# Fitting a helical minibinder to a phage lipoprotein

Aromatic rings offer a binder broad, water-avoiding surfaces, but polar groups between them need hydrogen-bond partners if they are covered. This site, on an outer membrane lipoprotein from an uncultured Caudovirales phage, posed that problem: tryptophan, tyrosine and phenylalanine lay among serines, histidines and exposed backbone, much of it in loops.

Target sequence: MNKKFAAIGVMALTLTTCSTPSQAYEQKPTVSKVVTAPSFMNSLKELEIKAKISMNTNKLNSAISHLKKYVGKTWYVFSGNTPRGWDCSGLTMWTYEQLGIELKHSASVQKNSGIKHKTPKIGDIVAFGWKGWSGAAHVGIYIGNGKMIHAPSPGHRTMVENIAKFAKYGYSKVTYTRIVQTN

Starting binder sequence: MEEAARHFASQLDVPEDAREEILERLLAAQTPEEVLRIFEEALRRYGLKPTIRAGTALQFFVELVRERNRR

In silico complex, binder last:
């Protein structure tokens, strides 16, 4: 997508009151050039960043909405990565594939595939492991309010889970990995 | 690796001699698929239902096998 140009500047900035001969067009515009050139480029960069963040947020919300359809349905299947059956990292792979993002089929690799944050946002990879270990044994998708969607283990269906409760099954470390920037 | 395998085997409600056999098989496993097969066979043979705690321990050991195989 091409950069958005707030060209409205149509640039009324050519409005000069200068009646002196020394002027007003290109030669006079030092103030206008300074105000226009650097702030315009910064404004374009900010618009591009904001548009990308909004697009990521929309795509991720949509992917999570689709994922929610499988709560209570899709069984845990070792090495699976589709709604016909998935393991924990297969569920997260499928979710991010909906954004066109390929994650590896490994909880440990996924934990380390983005920027870690102390405060989770919707869509973060929630990774479970132990202190002193850089990997993860389990992952899920954060959906807000201390909860995730995940494929918990063999013999169970995809579910919404309280993260702190699930950690009590023997994990000493929980991390949140942000794959894309969102609002 | 050995501590994770012992922990996983301890989550299976099986006789001690079966647990020792399972541990030996886990330590010899070359692939995640072998580990899963060991788990499924134990469930079937002893009529066990998979628990979350056993699943947690299984997933940890499987991830250690994957890390080893990537090295």
């Amino acid at each position: 997508m091409n950069k958005k140009f707030a060209a409205i500047g149509v640039m009324a900035l050519t409005l000069t009151t200068c009646s002196t001969p020394s002027q007003a067009y290109e030669q006079k515009p030092t103030v206008s050039k300074v105000v226009t050139a650097p702030s315009f480029m910064n404004s374009l960069k900010e618009l591009e960043i904001k548009a990308k963040i909004s697009m990521n947020t929309n795509k991720l919300n949509s992917a999570i909405s689709h994922l929610k359809k499988y709560v209570g349905k899709t069984w845990y299947v070792f090495s699976g990565n589709t709604p016909r059956g998935w393991d924990c990292s297969g569920l997260t792979m499928w979710t991010y594939e909906q954004l066109g993002i390929e994650l590896k089929h490994s909880a440990s690799v996924q934990k380390n595939s983005g920027i870690k944050h102390k405060t989770p946002k919707i869509g973060d990879i929630v990774a479970f492991g132990w202190k002193g270990w850089s990997g993860a044994a389990h992952v899920g998708i954060y959906i807000g309010n201390g909860k995730m969607i995940h494929a918990p283990s063999p013999g169970h269906r995809t579910m919404v889970e309280n993260i702190a409760k699930f950690a009590k099954y023997g994990y000493s470390k929980v991390t949140y990995t942000r794959i894309v920037q969102t609002n | 690796m050995e501590e994770a395998a012992r922990h996983f085997a301890s989550q299976l409600d099986v006789p001690e001699d079966a647990r020792e056999e399972i541990l030996e098989r886990l330590l010899a496993a070359q692939t995640p698929e072998e580990v899963l097969r060991i788990f499924e066979e134990a469930l079937r043979r002893y009529g066990l239902k998979p628990t979350i705690r056993a699943g947690t321990a299984l997933q940890f050991f499987v991830e250690l096998v994957r890390e080893r195989n990537r090295r």

The 71-residue binder met the site mainly through helices 3 and 4. Every structure, and every verdict on whether binding rose, fell or held, came from computation rather than measurement. Each variant was built from and compared with the current lead, initially the starting design.

## Glu33Leu and Arg70Tyr

Together, Glu33Leu and Arg70Tyr were predicted to diminish binding sharply. Glu33, in helix 3, had rested against target Phe78, while Arg70, in helix 4, had only grazed target Ser106, Ser108 and Val109. The variant could not be placed reliably on the target, so the effects of replacing either charged side chain remained unresolved.

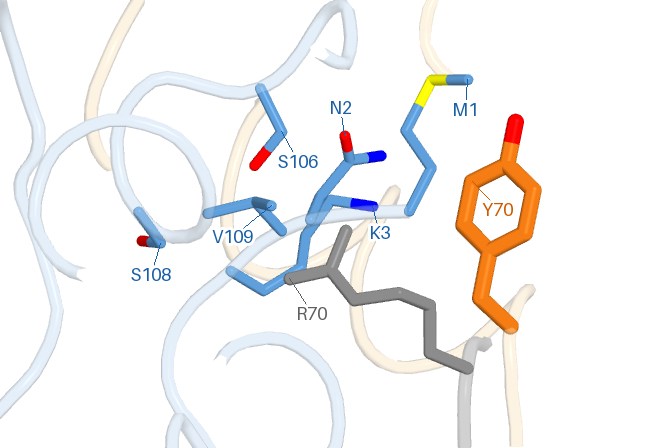
Arg70Tyr near target Ser106, Ser108 and Val109, with the old side chain gray, the new one orange and target residues blue. In every panel, a dashed line is a polar contact in that particular model; a bond that most other predictions lack is treated as absent in the text.

## Pro32Asn and Glu63Leu

Pairing Pro32Asn with Glu63Leu left predicted binding about the same. In helix 3, Asn32 kept little of proline's contact with target Phe78. In helix 4, Glu63 had hydrogen-bonded to target Ser106 and Ser108 and touched Trp133, whereas leucine lay against target Trp130, Trp133 and Ala137. Nonpolar contact may have compensated for the lost bonds, though the interface also shifted elsewhere. Neither mutation was kept.

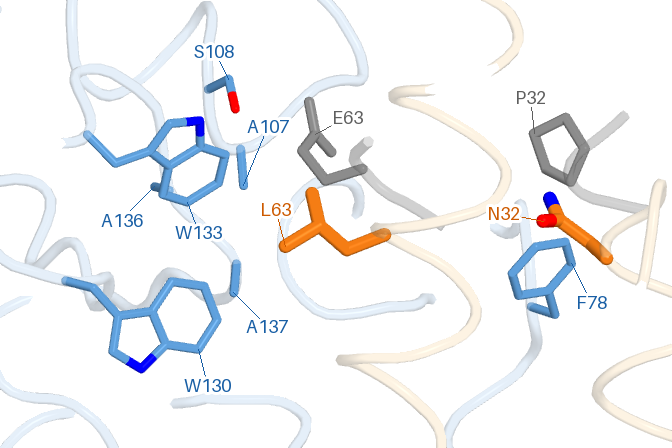
Glu63Leu and Pro32Asn with target Phe78, Ser108, Trp130, Trp133 and Ala137.

## Gln59Arg

Gln59Arg was predicted to preserve binding at roughly its existing level. Gln59, in helix 4, had hydrogen-bonded to target His138 and the backbone of Pro152. Arginine retained the backbone bond and lay against target Ala137 and His138, suggesting that another hydrogen-bond donor could serve here. The starting design remained the current lead.

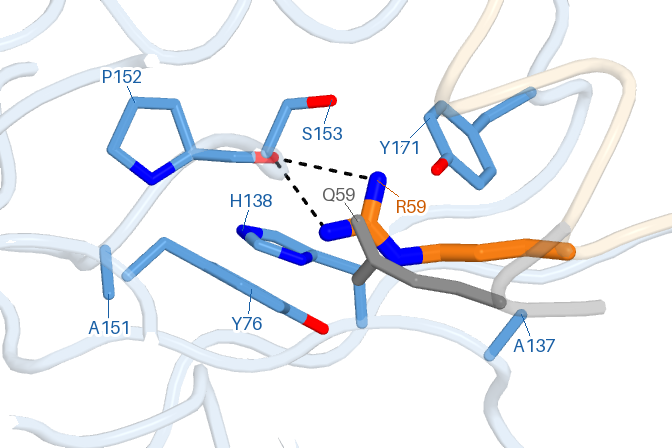
Gln59Arg beside target Ala137, His138 and Pro152.

## Arg53Lys

Predicted binding hardly moved with Arg53Lys. Arginine, early in helix 4, had leaned on target Tyr169 and bonded to its backbone; lysine kept the charge but only brushed that residue. Those interactions apparently contributed little, and the mutation was not carried forward.

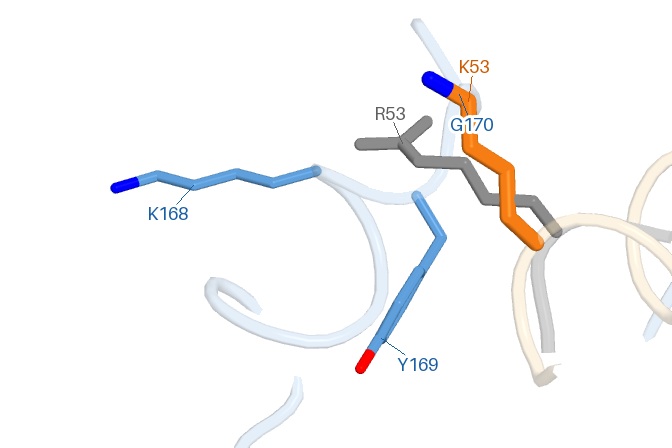
Arg53Lys near target Lys168, Tyr169 and Gly170.

## Thr56Arg and Arg66Phe

A steep drop in binding was predicted for Thr56Arg with Arg66Phe, both in helix 4. Thr56 had touched and hydrogen-bonded to target Tyr171, while Arg66 had skimmed target Phe78, Asp87 and His105. No dependable complex emerged. A long, charged arginine may have been hard to fit in threonine's place, but neither mutation was tested alone.

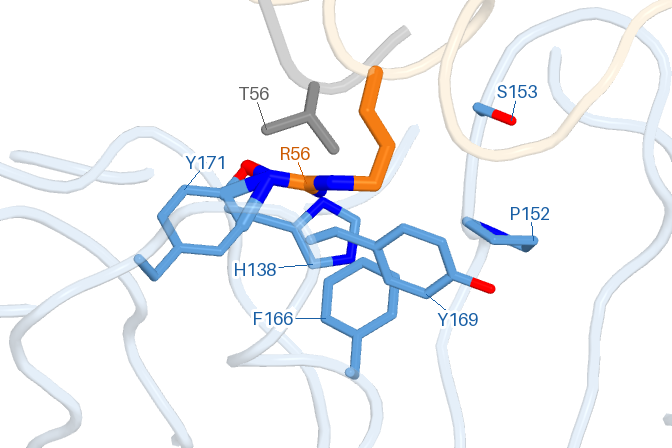
Thr56Arg among target His138, Phe166, Tyr169 and Tyr171.

## Arg53Lys and Gly55Val

Combining Arg53Lys with Gly55Val was predicted to diminish binding greatly, leaving the binder's position uncertain. Lys53 alone had been tolerated, so suspicion fell on Val55. Glycine there, in helix 4, had just reached target Ser153 and Pro154, and a branched side chain may have obstructed that loop's approach.

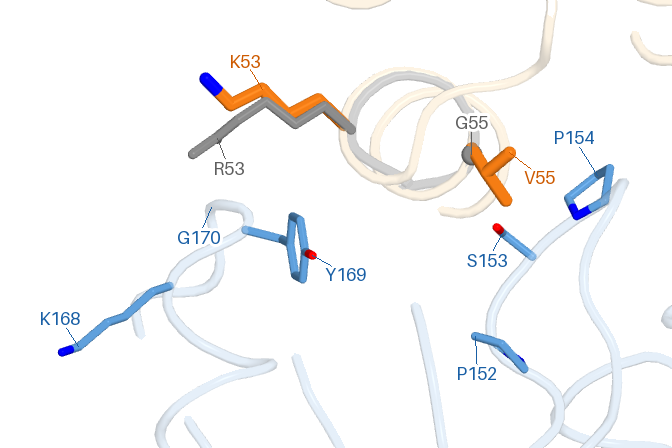
Gly55Val and Arg53Lys, laid onto the earlier design's pose, near target Ser153, Pro154 and Tyr169.

## Ala4Leu

Ala4Leu was predicted to boost binding substantially. Alanine, in helix 1, had made no consistent target contact, but leucine reached target Trp130, whose broad indole ring suits a nonpolar partner. Nearby, binder Phe8 gained contact with target Trp130 and Gly170, and binder His7 bonded to the backbone of target Tyr169.

Engaging helix 1 apparently outweighed the costs: binder Phe60 left target Trp133 and Ala137, and binder Glu63 lost its bond to target Ser106. This variant became the current lead.

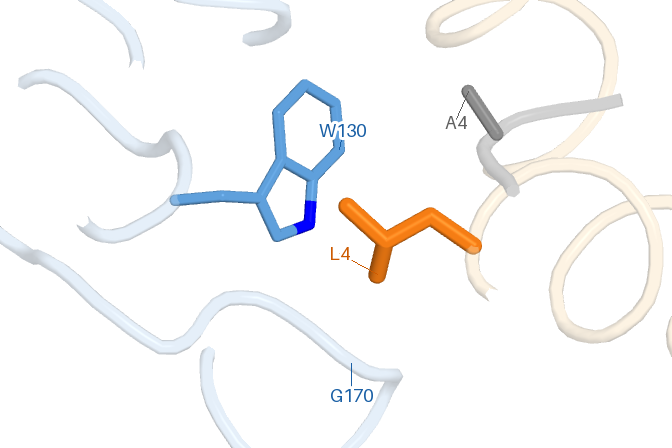
Ala4Leu near target Trp130 and Gly170, with the old binder laid onto the new pose.

## Thr56Ile and Gln59Asn

Thr56Ile with Gln59Asn was predicted to diminish binding. Isoleucine added target Trp130 to threonine's contacts with Tyr169 and Tyr171. Glutamine's bonds to target His138, Tyr171 and the Pro152 backbone gave way to asparagine's bonds to target Tyr76 and the Ala137 backbone. Meanwhile, binder His7 and Phe8 lost their hold on target residues 169–171. Local gains may thus have come at helix 1's expense, and the pair was dropped.

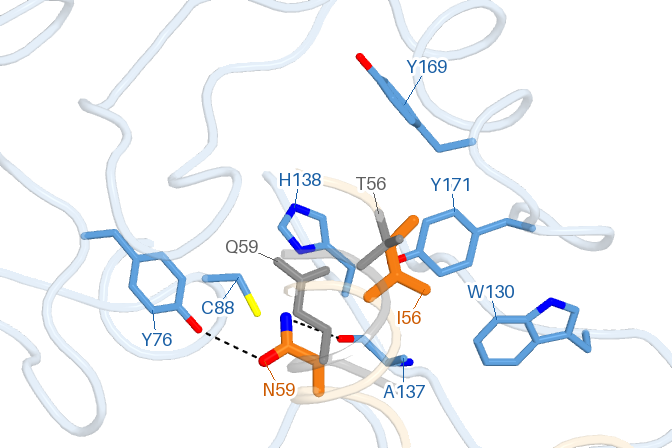
Thr56Ile and Gln59Asn with target Tyr76, Trp130, Ala137, His138, Tyr169 and Tyr171.

## Arg53Tyr and Glu67Tyr

With Arg53Tyr and Glu67Tyr, predicted binding fell far below that of the current lead. Arg53 had rested on target Tyr169, and Glu67, farther along helix 4, had lightly touched target Ser108 and Trp133. Although each tyrosine was introduced near a target ring, no trustworthy arrangement resulted, and the contacts did not explain why.

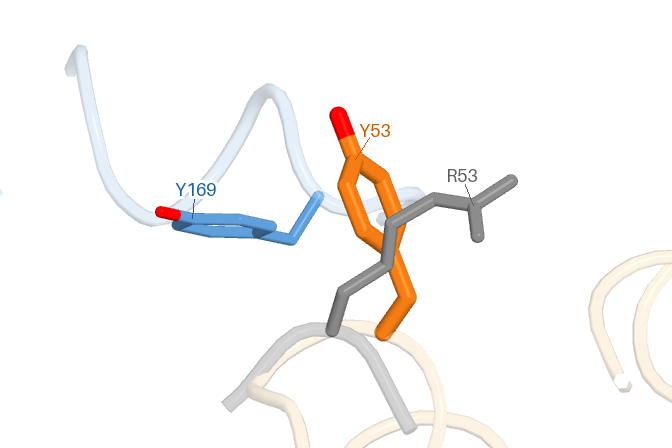
Arg53Tyr beside target Tyr169.

## Gln11Asp and Gln59Arg

The combination of Gln11Asp and Gln59Arg was predicted to diminish binding severely. Gln11, in helix 1, had bonded to the backbone of target Tyr169; aspartate found no lasting contact, and binder His7 and Phe8 also lost contacts with that region. Arg59 kept the bonds to target His138 and Pro152, though not Tyr171.

Aspartate, shorter and unable to donate a hydrogen bond, seemed the likelier cause. However, Arg59 had been tolerated only in a design without Leu4, so it could not be cleared.

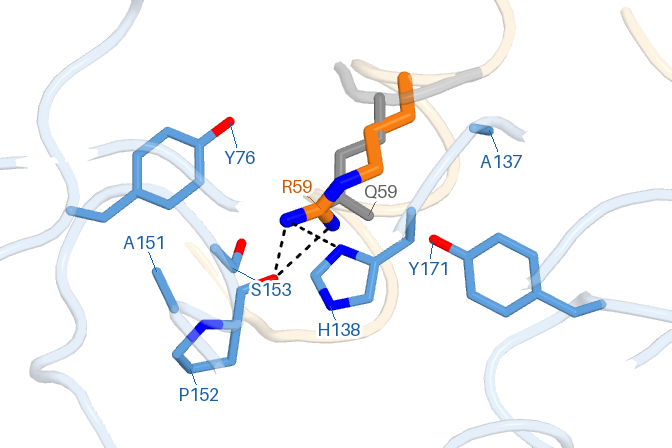
Gln59Arg beside target Ala137, His138, Pro152 and Tyr171.

## Phe39Tyr and Gln59Asn

Phe39Tyr together with Gln59Asn was predicted to boost binding. Tyr39, in helix 3, maintained phenylalanine's contact with target Pro154, a typical aromatic–proline pairing. Asn59 gave up the bond to target Tyr171 but this time retained those to His138 and the Pro152 backbone. Binder Ile52 traded contact with target Pro152 for Met159 and gained a backbone bond to target His156.

The shorter amide may have let helix 4 settle differently, but asparagine had also appeared in a less favorable variant, and neither mutation could be credited alone. Both entered the current lead.

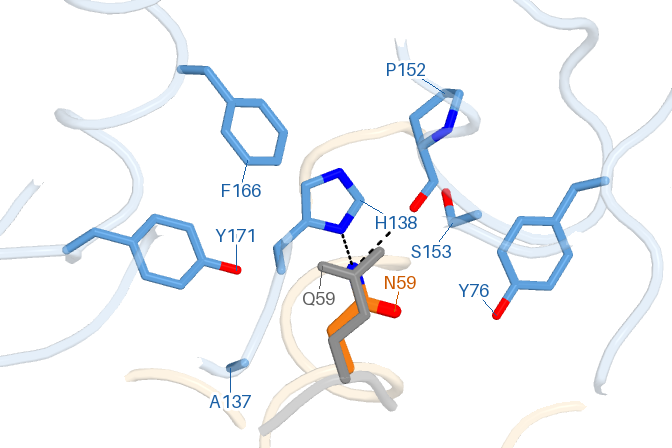
Gln59Asn among target His138, Pro152 and Tyr171.

## Leu4Ile

Leu4Ile brought a large predicted loss of binding. Unlike leucine, isoleucine made no steady contact with target Trp130, and binder His7 and Phe8 lost interactions too. Isoleucine branches closer to the backbone, which changes its reach and suits helices less well. Considered alongside alanine, it suggested that this position depended on shape as well as hydrophobicity. Leucine stayed.

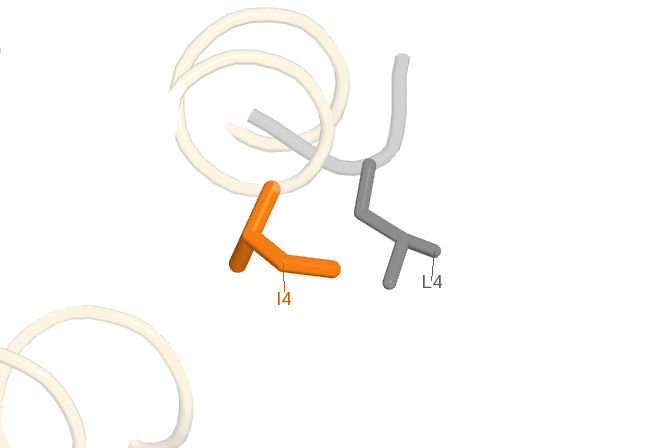
Leu4Ile, with the old binder laid onto the new pose and no target residue close enough to be drawn.

## Phe8Met and Ile52Gln

Introducing Phe8Met and Ile52Gln was predicted to diminish binding markedly. Phe8 had touched target Trp130, Gly170 and Tyr171, whereas flexible methionine held none of them. Ile52, at the start of helix 4, had nestled among target His156, Met159, Phe166 and Tyr169; polar glutamine retained only Tyr169. Binder His7 and Gln11 also lost their bonds to the target's backbone. Either mutation could plausibly have loosened the fit, and neither was retained.

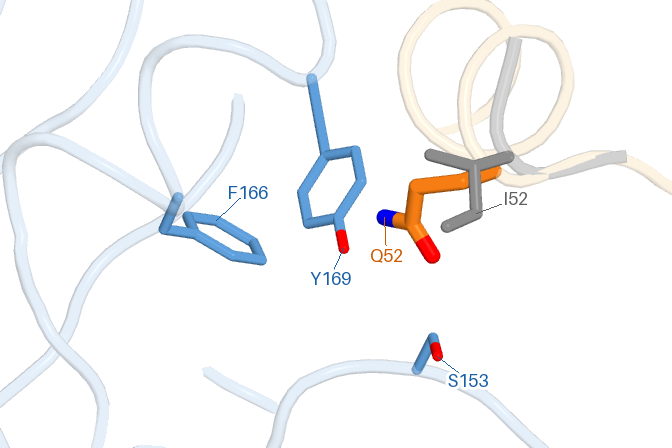
Ile52Gln near target Ser153, Phe166 and Tyr169, with the old binder laid onto the new pose.

## Thr51Asp and Glu63Gly

Much weaker binding was predicted for Thr51Asp with Glu63Gly, and the complex could not be modelled with confidence. Thr51, in the loop before helix 4, had only brushed target Ser153 and His156. Glu63 had bonded to target Ser108 and lain against Trp133, Ala136 and Ala137. Leucine had earlier been tolerated there, but glycine offers no side chain and tends to destabilize helices. That may explain the result, although Asp51 could have contributed.

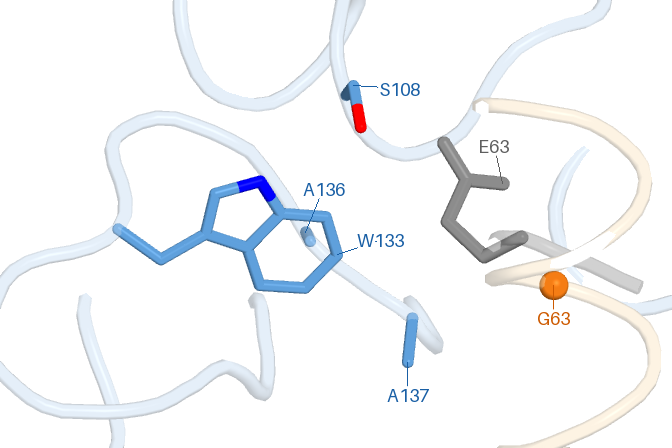
Glu63Gly beside target Ser108, Trp133, Ala136 and Ala137.

## Ile52Tyr and Val62Trp

Ile52Tyr plus Val62Trp was predicted to diminish binding drastically, with no credible placement on the target. Ile52 had occupied the patch around target Met159 and Phe166, and Val62, in helix 4, had met target Phe78. Larger rings may have overfilled either spot, so the current lead stood.

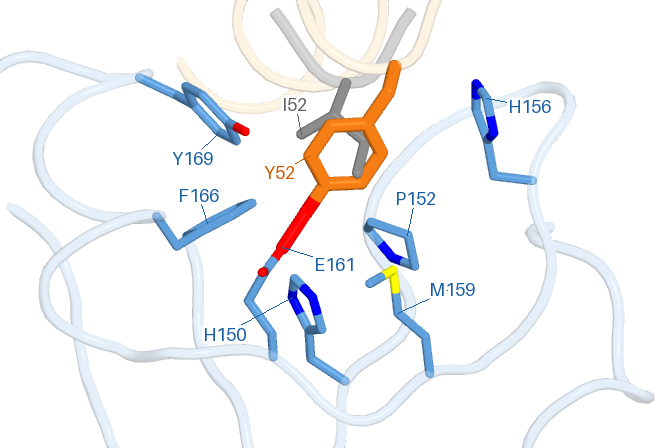
Ile52Tyr among target His156, Met159, Phe166 and Tyr169.

## What the predictions favor at this site

The best design carried Ala4Leu, Phe39Tyr and Gln59Asn. It had a confidently modelled interface and was predicted to bind far better than the starting design.

Final binder sequence: MEELARHFASQLDVPEDAREEILERLLAAQTPEEVLRIYEEALRRYGLKPTIRAGTALNFFVELVRERNRR

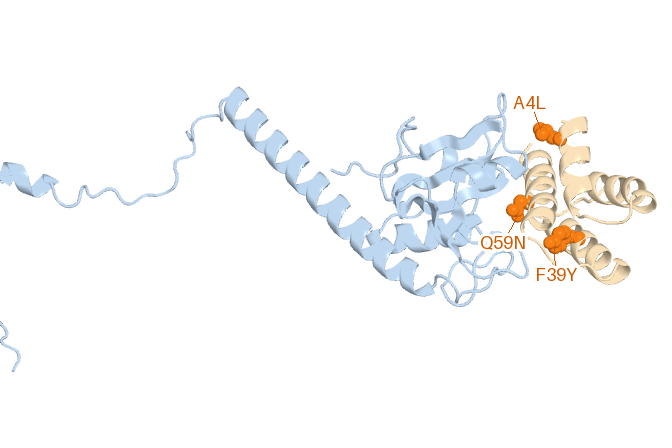
The final complex, with the target pale blue, the binder pale orange and side chains that differ from the start as orange spheres.

The predictions favored covering target Trp130 with nonpolar side chains: binder Leu4, Phe8 and Phe60. Leucine at position 4 had the clearest support, outperforming both alanine and isoleucine. Beside it, binder His7 and Gln11 supplied hydrogen bonds to the backbone of target Tyr169.

Elsewhere, the favored design placed compact, nonpolar Ile52 against target Met159 and Phe166, an aromatic ring at position 39 against target Pro154, and Leu36 and Val62 against target Phe78. Position 59 suited a polar side chain bonding to target His138 and the Pro152 backbone, while position 63 appeared to need enough side chain to reach target Trp133.

The changes to avoid were less certain, because most came in pairs. The predictions disfavored variants that added bulk at binder positions 52, 55, 56 or 62, made position 52 polar, stripped position 63 to glycine, or pulled helix 1 away from target Trp130 and Tyr169.